# Recognition of a mycobacterial core-binding domain by a helical minibinder

A leucine near the C-terminus of the target presents a hydrocarbon surface amid charged neighbours. The target is a core-binding (CB) domain-containing protein from Mycobacteriaceae, possibly a single domain of it, and the binder is a three-helix design of 66 residues.

Target sequence: MAGRPSLRIGQHGKITRKYLGGGIWLAQCRFRDTDGVTRRVQRLGPPDEHDKYGKLAADALIEGLADRRPPSGADSIGLETLVMTLVDQHIERLAEDGRSARTLDTYRYTATKLTKFMAGVKVGEASAARLDAALRSMRTAHGAVMARQSRTLLRGALQLAVLNNVLGANPVRDVQSIKSKEQPKGAQAPTADQLRELLAKLRASEKAVNAT

Starting binder: MDEETREEALLWMGLGNMSERSGRSNAELLGLDPDDPEDAKLIHNAKMMVDSARLVAEEAAEEAAQ

Folding the sequences together gives this model.
């Protein structure tokens, strides 16, 4: 029996490709799943007469394996997983899904602010009450818009825990909506002088925060 | 300044003038210098507030349509 190097968890072996006719290829490899068992995995590629080497089938196989790999850091999702780690993973999945750099920058900025109020909170501790408290703190510190976006990030992150059967339901569903001051439809834009006044107030407020 | 007022001020500072072709924000049009560190911080924070508000509105519209 020839000795082969054993696969590490999340690692795949050599991808073989077999032409089945009609522009269709079958890609196969061994893959060591998160439970430590090495399995044979295969995928059919889409029909494409221009695919002379089965690249589409191999790409489809690789994409399928990505869903089975453990998250960055090699940890599986569990009740002890930090919520902010799931937020980072959620943003990474949005990047892999092709969300724009502008959108990702905005989510990362919000996640940076949210970390102060969610650091150390584990998935198993992420009750609706805990999330509501963090979001109220976000509103107090950074305003209703940032708090509402934080709720969206937390929803996406904790959905990963639901998809991995760690939680039975997403606790963000039970968190009260964050309301801002209502602005009437058709409200007049500030004049240039009003904008200058707002800017002066904003700069004075920033200096007071920095000084204390 | 309470945070609701600060949020509104940042939104207005991050928005632009529709007649302005350069894409500059109101903060920049009022003379904030993006090369000055304090001005750049305010310009950036205002831009992030506008972008966050836009995303929140888009997500709310998607939820209402489901």
């Amino acid at each position: 029996m020839a000795g082969r190097p054993s696969l590490r968890i999340g690692q795949h072996g050599k991808i073989t490709r077999k032409y089945l006719g009609g522009g269709i290829w079958l890609a196969q490899c061994r893959f060591r799943d998160t439970d430590g068992v090495t399995r044979r995995v295969q995928r059919l590629g889409p029909p494409d007469e221009h695919d002379k080497y089965g690249k589409l089938a191999a790409d489809a196989l690789i994409e399928g394996l990505a869903d089975r790999r453990p998250p960055s850091g090699a940890d599986s999702i569990g009740l002890e997983t930090l919520v902010m780690t799931l937020v980072d993973q959620h943003i990474e999945r949005l990047a892999e899904d092709g969300r724009s750099a502008r959108t990702l920058d905005t989510y990362r900025y919000t996640a940076t602010k949210l970390t102060k109020f969610m650091a150390g909170v584990k998935v198993g501790e992420a009750s609706a009450a805990r999330l509501d408290a963090a979001l109220r703190s976000m509103r107090t510190a950074h305003g209703a818009v940032m708090a509402r976006q934080s709720r969206t990030l937390l929803r996406g992150a904790l959905q990963l825990a639901v998809l991995n059967n760690v939680l039975g339901a997403n606790p963000v569903r039970d968190v009260q909506s964050i309301k801002s001051k209502e602005q009437p439809k058709g409200a007049q834009a500030p004049t240039a002088d009003q904008l200058r006044e707002l800017l002066a107030k904003l700069r004075a407020s920033e200096k007071a925060v920095n000084a204390t | 300044m309470d945070e609701e007022t600060r949020e509104e001020a940042l939104l207005w500072m991050g928005l632009g003038n529709m007649s302005e072709r350069s894409g500059r924000s109101n903060a920049e049009l009022l003379g904030l210098d993006p090369d000055d560190p304090e001005d750049a911080k305010l310009i950036h924070n205002a831009k992030m507030m506008v972008d966050s508000a836009r995303l929140v509105a888009e997500e709310a519209a998607e939820e209402a349509a489901q």

That leucine is L202; throughout, residues numbered above 100 belong to the target and the others to the binder. All structures and outcomes here come from prediction, not measurement. Each variant is made from the best design so far, the parent sequence, and its replacements are carried forward only if it improves on that parent.

1. L42Q and E59S alter helix 3, where L42 rests on target L199 and L202, and E59 hydrogen-bonds to Y107 and T152. Predicted affinity increases greatly, and the variant becomes the parent sequence. Q42 keeps L202, S59 has no stable partner, and the binder shifts, bringing E4 and T5 against target A144. The new placement may explain the gain, which cannot be assigned to either replacement.

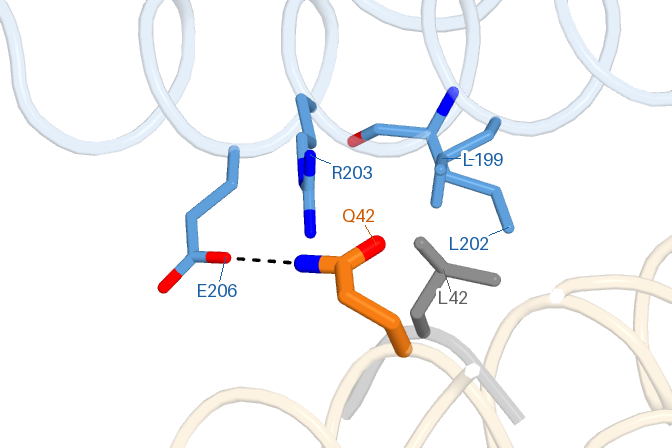
L42Q, with the old side chain gray, the new one orange, and target L199, L202, R203 and E206 blue. In every panel, a dashed line is a polar contact in that particular model; the text goes by what most predictions agree on, which may be fewer bonds.

2. E38D shortens a helix 3 acid lying near the like-charged target E206, while Q42L restores leucine beside L202. Of the two designs, the parent sequence is by far the better predicted binder. The variant has no reliable placement, so contacts cannot explain the loss.

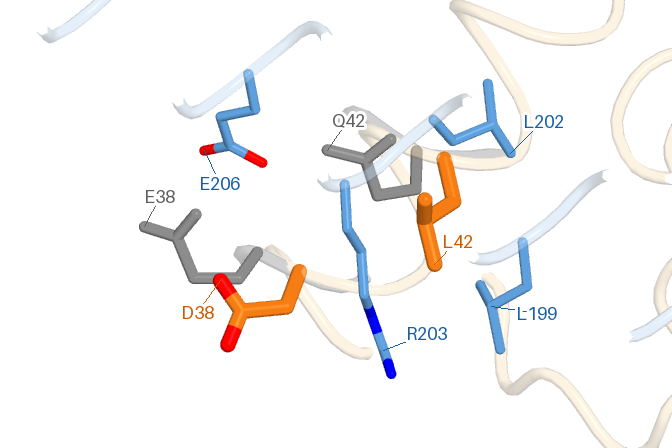
Q42L and E38D, overlaid on the parent pose, with target L199, L202, R203 and E206.

3. E8V replaces a helix 1 glutamate that hydrogen-bonds to the backbone of target A144 and V145; S59I enlarges an unengaged serine. Predicted binding deteriorates sharply. No dependable complex emerges. Valine's side chain cannot accept hydrogen bonds, a plausible cause, although S59I may contribute.

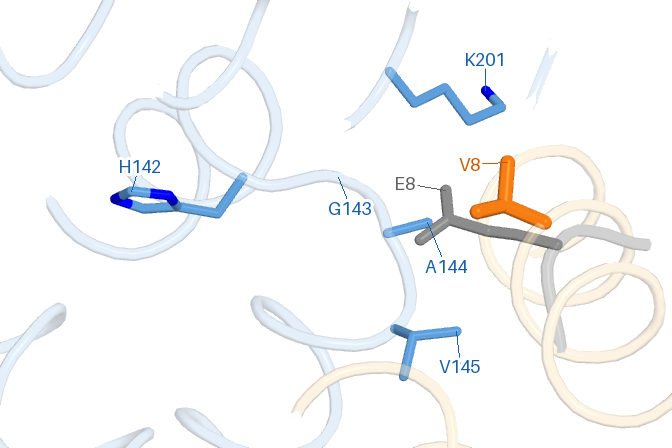
E8V, overlaid on the parent pose, with target G143, A144 and V145.

4. The binder is altered by N26F, at a helix 2 position with no stable partner, and Q42L, against target L202. Its modelled grip tightens, and this variant becomes the parent sequence. L42 spans L202, R203 and E206, and binder W12 gains K201, while F26 remains unengaged. Leucine plausibly suits the aliphatic parts of these side chains, but Q42L also appears in variant 2, so the accompanying replacement evidently matters.

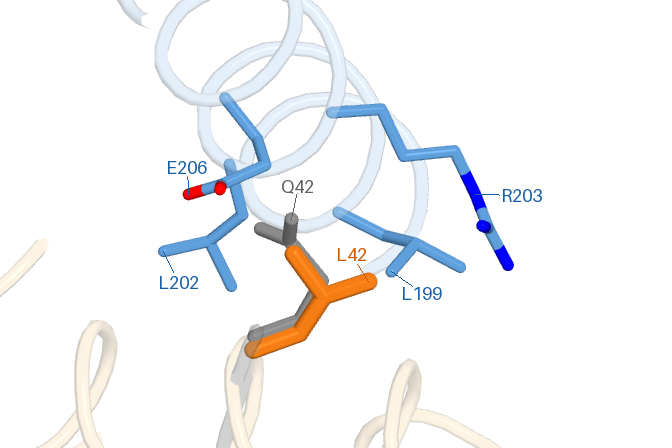
Q42L with target L199, L202, R203 and E206.

5. L32H changes a loop leucine lying on target L199, and S52A removes a helix 3 hydroxyl bonded to Q149. In predicted binding, the pair is a long step backward. H32 leaves L199, while A52 makes a backbone hydrogen bond to T106. Either the lost nonpolar contact or the lost hydroxyl could be responsible.

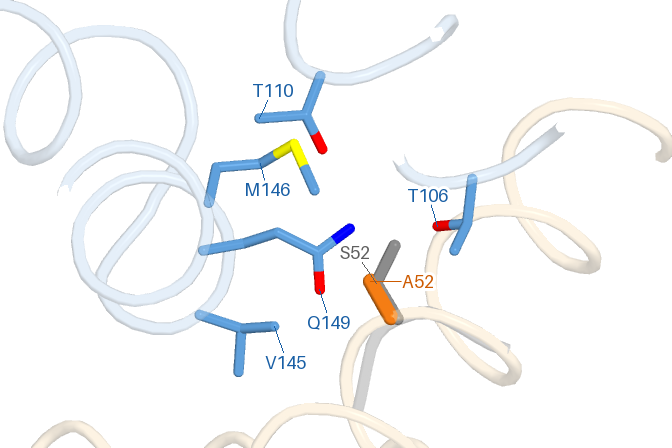
S52A with target T106, V145 and Q149.

6. E4K and G14M fall in helix 1, where E4 pairs with target R139 and G14 only grazes A187, Q188 and P190. The variant underperforms the parent sequence in prediction. M14 settles against G186, Q188 and P190, but K4 scarcely reaches R139. Reversing the charge probably costs more than the added packing returns.

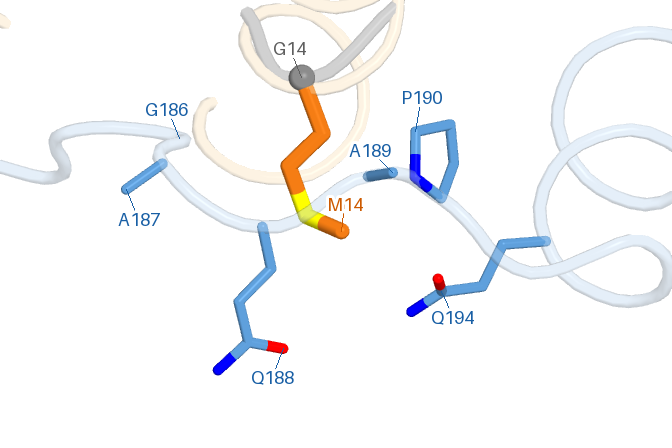
G14M with target G186, Q188 and P190.

7. M1R replaces the terminal residue, which meets target P184 and shares a backbone hydrogen bond with S180; E4Q neutralizes a partner of R139. Computed affinity decreases steeply. R1 moves to I178, and neither Q4 nor binder D2 forms a salt bridge with R139, suggesting that the N-terminus loses its anchorage.

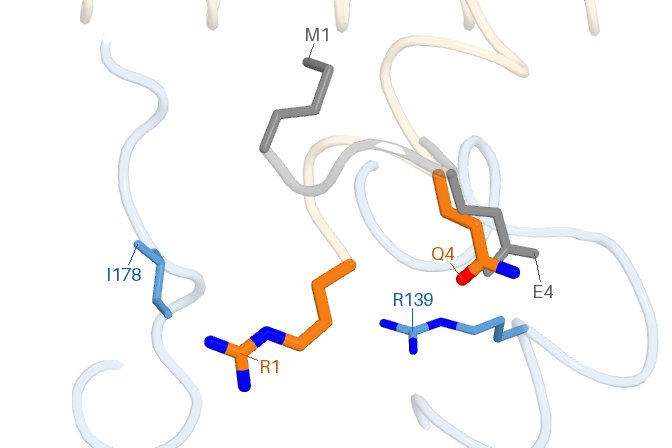
M1R and E4Q with target R139 and I178, the parent overlaid on the new pose.

8. E4G and E8M remove the helix 1 acids that engage target R139 and the backbone of A144 and V145. The better predicted binder, by a wide margin, is the parent sequence. G4 has no lasting contact, and M8 turns to K201. Lost polar anchors are the likely cause, and glycine may also weaken the helix.

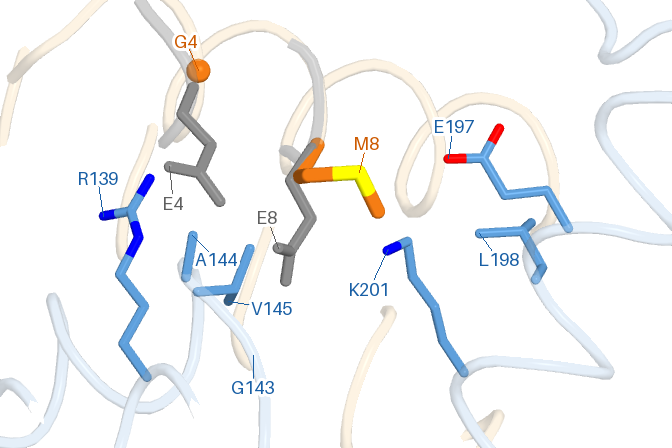
E8M and E4G with target R139, A144, V145 and K201.

9. D51N neutralizes a helix 3 aspartate against target R102 and T106, and S52A again removes the bond to Q149. Predicted binding holds steady. N51 keeps the same neighbours, while A52 only brushes the target. Both charge and hydroxyl appear dispensable, which points to L32H as the liability in variant 5.

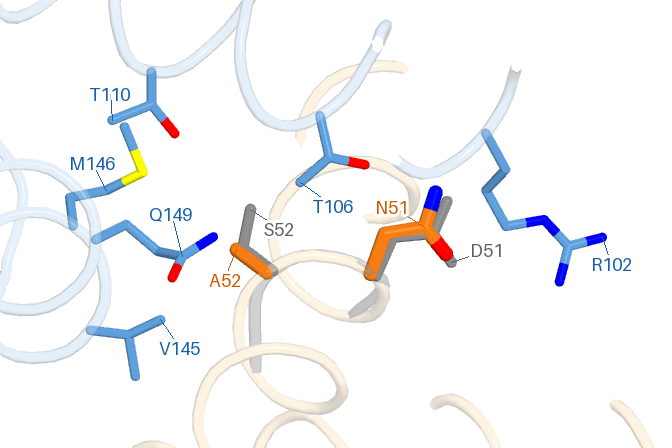
S52A and D51N with target R102, T106 and Q149.

10. L42V shortens the leucine spanning target L202, R203 and E206, and L55F enlarges a helix 3 leucine lying on T103 and Y107. The modelled grip loosens greatly. V42 retains only L202, and F55 finds no stable contact. Valine may be too short and phenylalanine too bulky, though their effects are not separated.

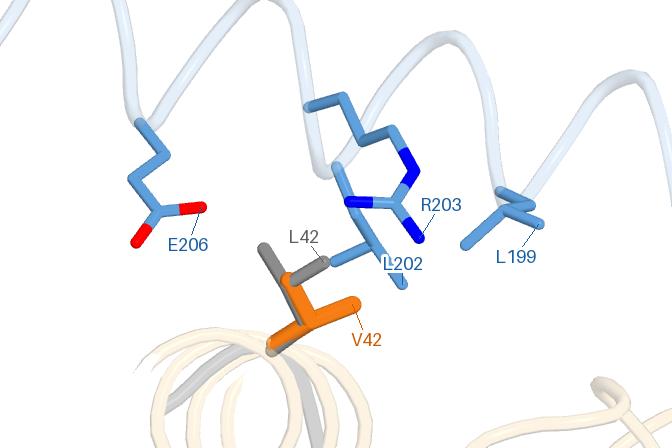
L42V with target L202, R203 and E206, the parent overlaid on the new pose.

11. M1D puts an acid where methionine meets target S180 and P184, and L32A trims the leucine on L199. For predicted binding, this is a large step backward. Neither new residue holds the target, and binder A9 and L10 also leave P184. As in variants 5 and 7, lost nonpolar packing is a likely explanation.

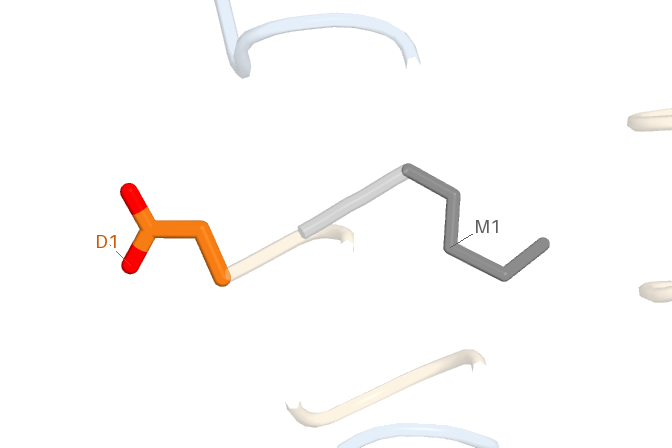
M1D, the parent overlaid on the new pose, with no target residue near enough to draw.

12. M18T changes a helix 1 methionine on target P190, and L30I a helix 2 leucine on L195. The variant falls far below the parent sequence in prediction. Its placement is uncertain, leaving no contacts to interpret. Both new residues are β-branched, which may suit these helices poorly.

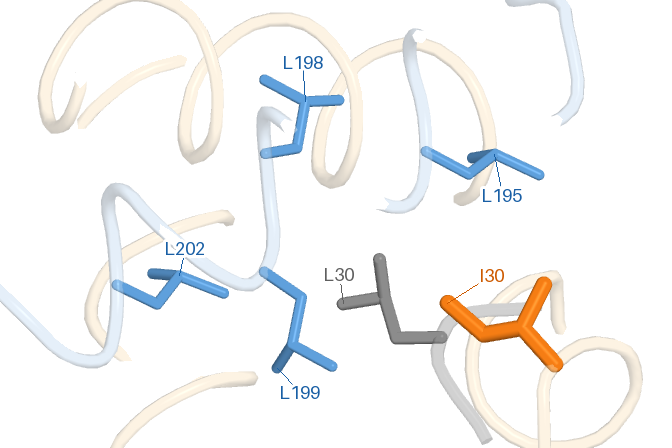
L30I, overlaid on the parent pose, with target L195, L198, L199 and L202.

13. T5E and N45D introduce acids where T5, in helix 1, touches target A144 and R148, and N45, in helix 3, touches Y109 and hydrogen-bonds to E206. Predicted affinity is maintained. E5 forms salt bridges with R139 and R148; D45 bonds to Y109 but sits near the negative E206. Attraction and repulsion may cancel.

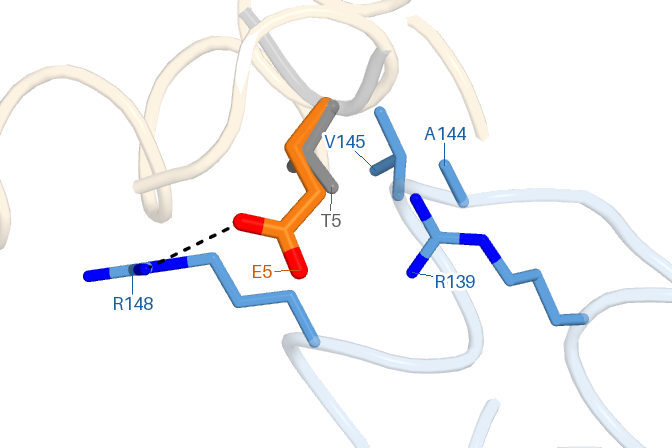
T5E with target R139, A144 and R148.

14. E4T removes an acid paired with target R139, and W12L shrinks the helix 1 residue covering L198, K201 and L202. Of the two, the parent sequence is expected to bind far better. T4 touches R139 without a salt bridge, and L12 reaches only V145 and L198. Both losses plausibly contribute.

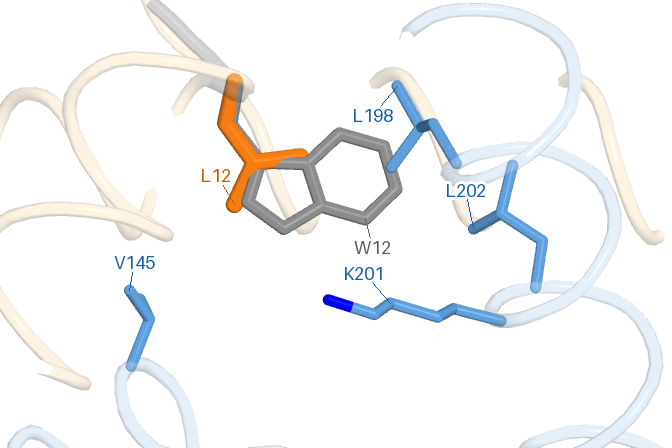
W12L with target V145, L198, K201 and L202.

15. L11A trims a helix 1 leucine on target Q194 and L198, while S52L enlarges the serine bonded to Q149. Computed binding deteriorates severely. A11 hardly meets L198; L52 contacts T106, Y109, M146 and Q149, but binder M49 loses M146 and D51 loses T106. A gap at position 11, crowding at 52, or both could account for this.

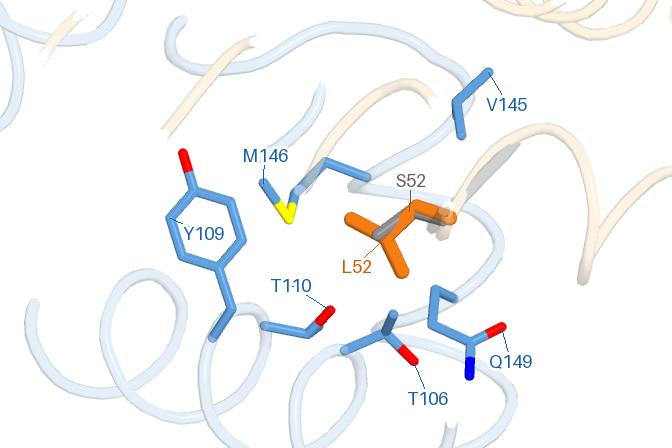
S52L with target T106, Y109, M146 and Q149.

16. W12L, at the contact with target L198, K201 and L202, now accompanies D51N, beside R102 and T106. The predicted grip loosens. L12 again gives up K201 and L202, whereas N51 keeps its neighbours. Since D51N is tolerated in variant 9, loss of the broad indole ring is the probable cause.

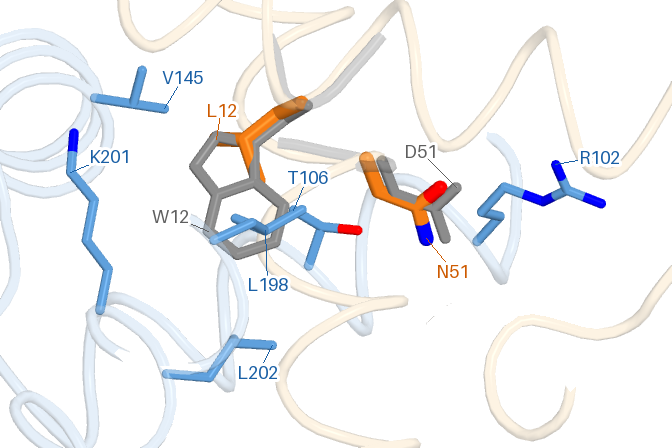
W12L and D51N with target R102, T106, L198, K201 and L202.

17. A60S and A61Y replace helix 3 alanines that both graze target Q183, with A60 also near R148. In predicted binding, they bring neither gain nor loss. Y61 lies against Q183 and S60 just reaches R148, suggesting a tolerant rim that contributes little.

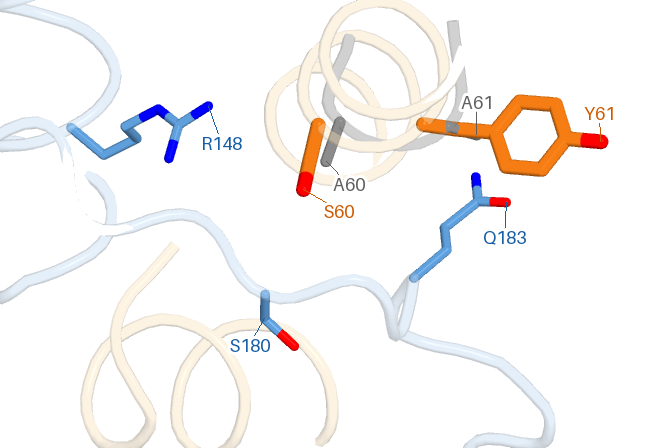
A60S and A61Y with target R148, S180 and Q183.

18. E8V removes the acid bonded to the backbone of target A144 and V145, and L42W enlarges the leucine on L202, R203 and E206. The variant greatly underperforms the parent sequence in prediction. No trustworthy placement is found. The result echoes the other replacements of E8, although tryptophan may also overfill position 42.

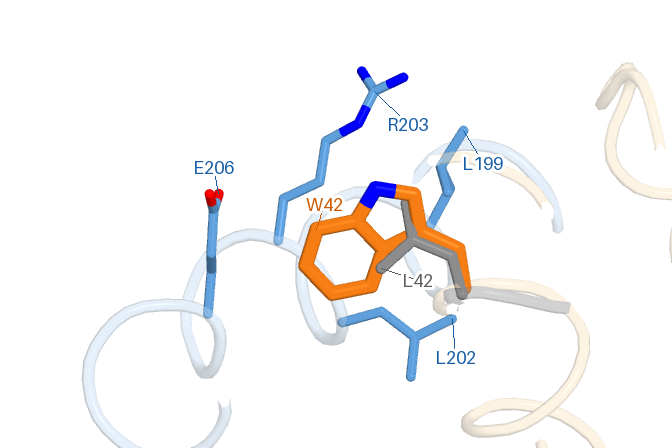
L42W, overlaid on the parent pose, with target L199, L202, R203 and E206.

The best design is variant 4, predicted to bind far better than the start, with a confidently modelled interface. Because position 42 returns to leucine, its net replacements are N26F and E59S. Neither makes a stable target contact, so their benefit is presumably indirect, perhaps through the binder's placement.

Final binder: MDEETREEALLWMGLGNMSERSGRSFAELLGLDPDDPEDAKLIHNAKMMVDSARLVAESAAEEAAQ

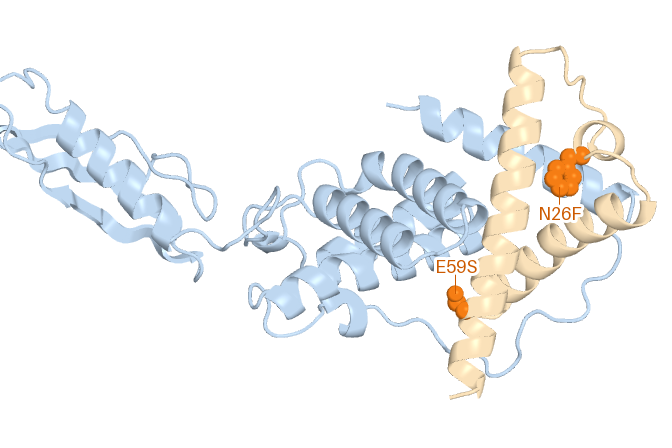
The final complex, with the target pale blue, the binder pale orange, and the N26F and E59S side chains as orange spheres.

The predictions favor a nonpolar face against the target helix bearing L195, L198, L199 and L202: leucines at binder positions 11, 30, 32 and 42, and a broad aromatic ring at 12. They also favor methionines at 1 and 18 against target P184 and P190, and leucine at 55 against T103 and Y107. The preferred polar anchors are glutamates, E4 for target R139 and E8 for the backbone of A144 and V145. Position 52 accepts serine or alanine, serine serves at 59, and positions 51, 60 and 61 tolerate the changes tried.

Because replacements come in pairs, these assignments remain inferences. On that footing, the predictions disfavor removing the helix 1 acids, shrinking the nonpolar anchors or making them polar, and adding bulk at 42, 52 or 55.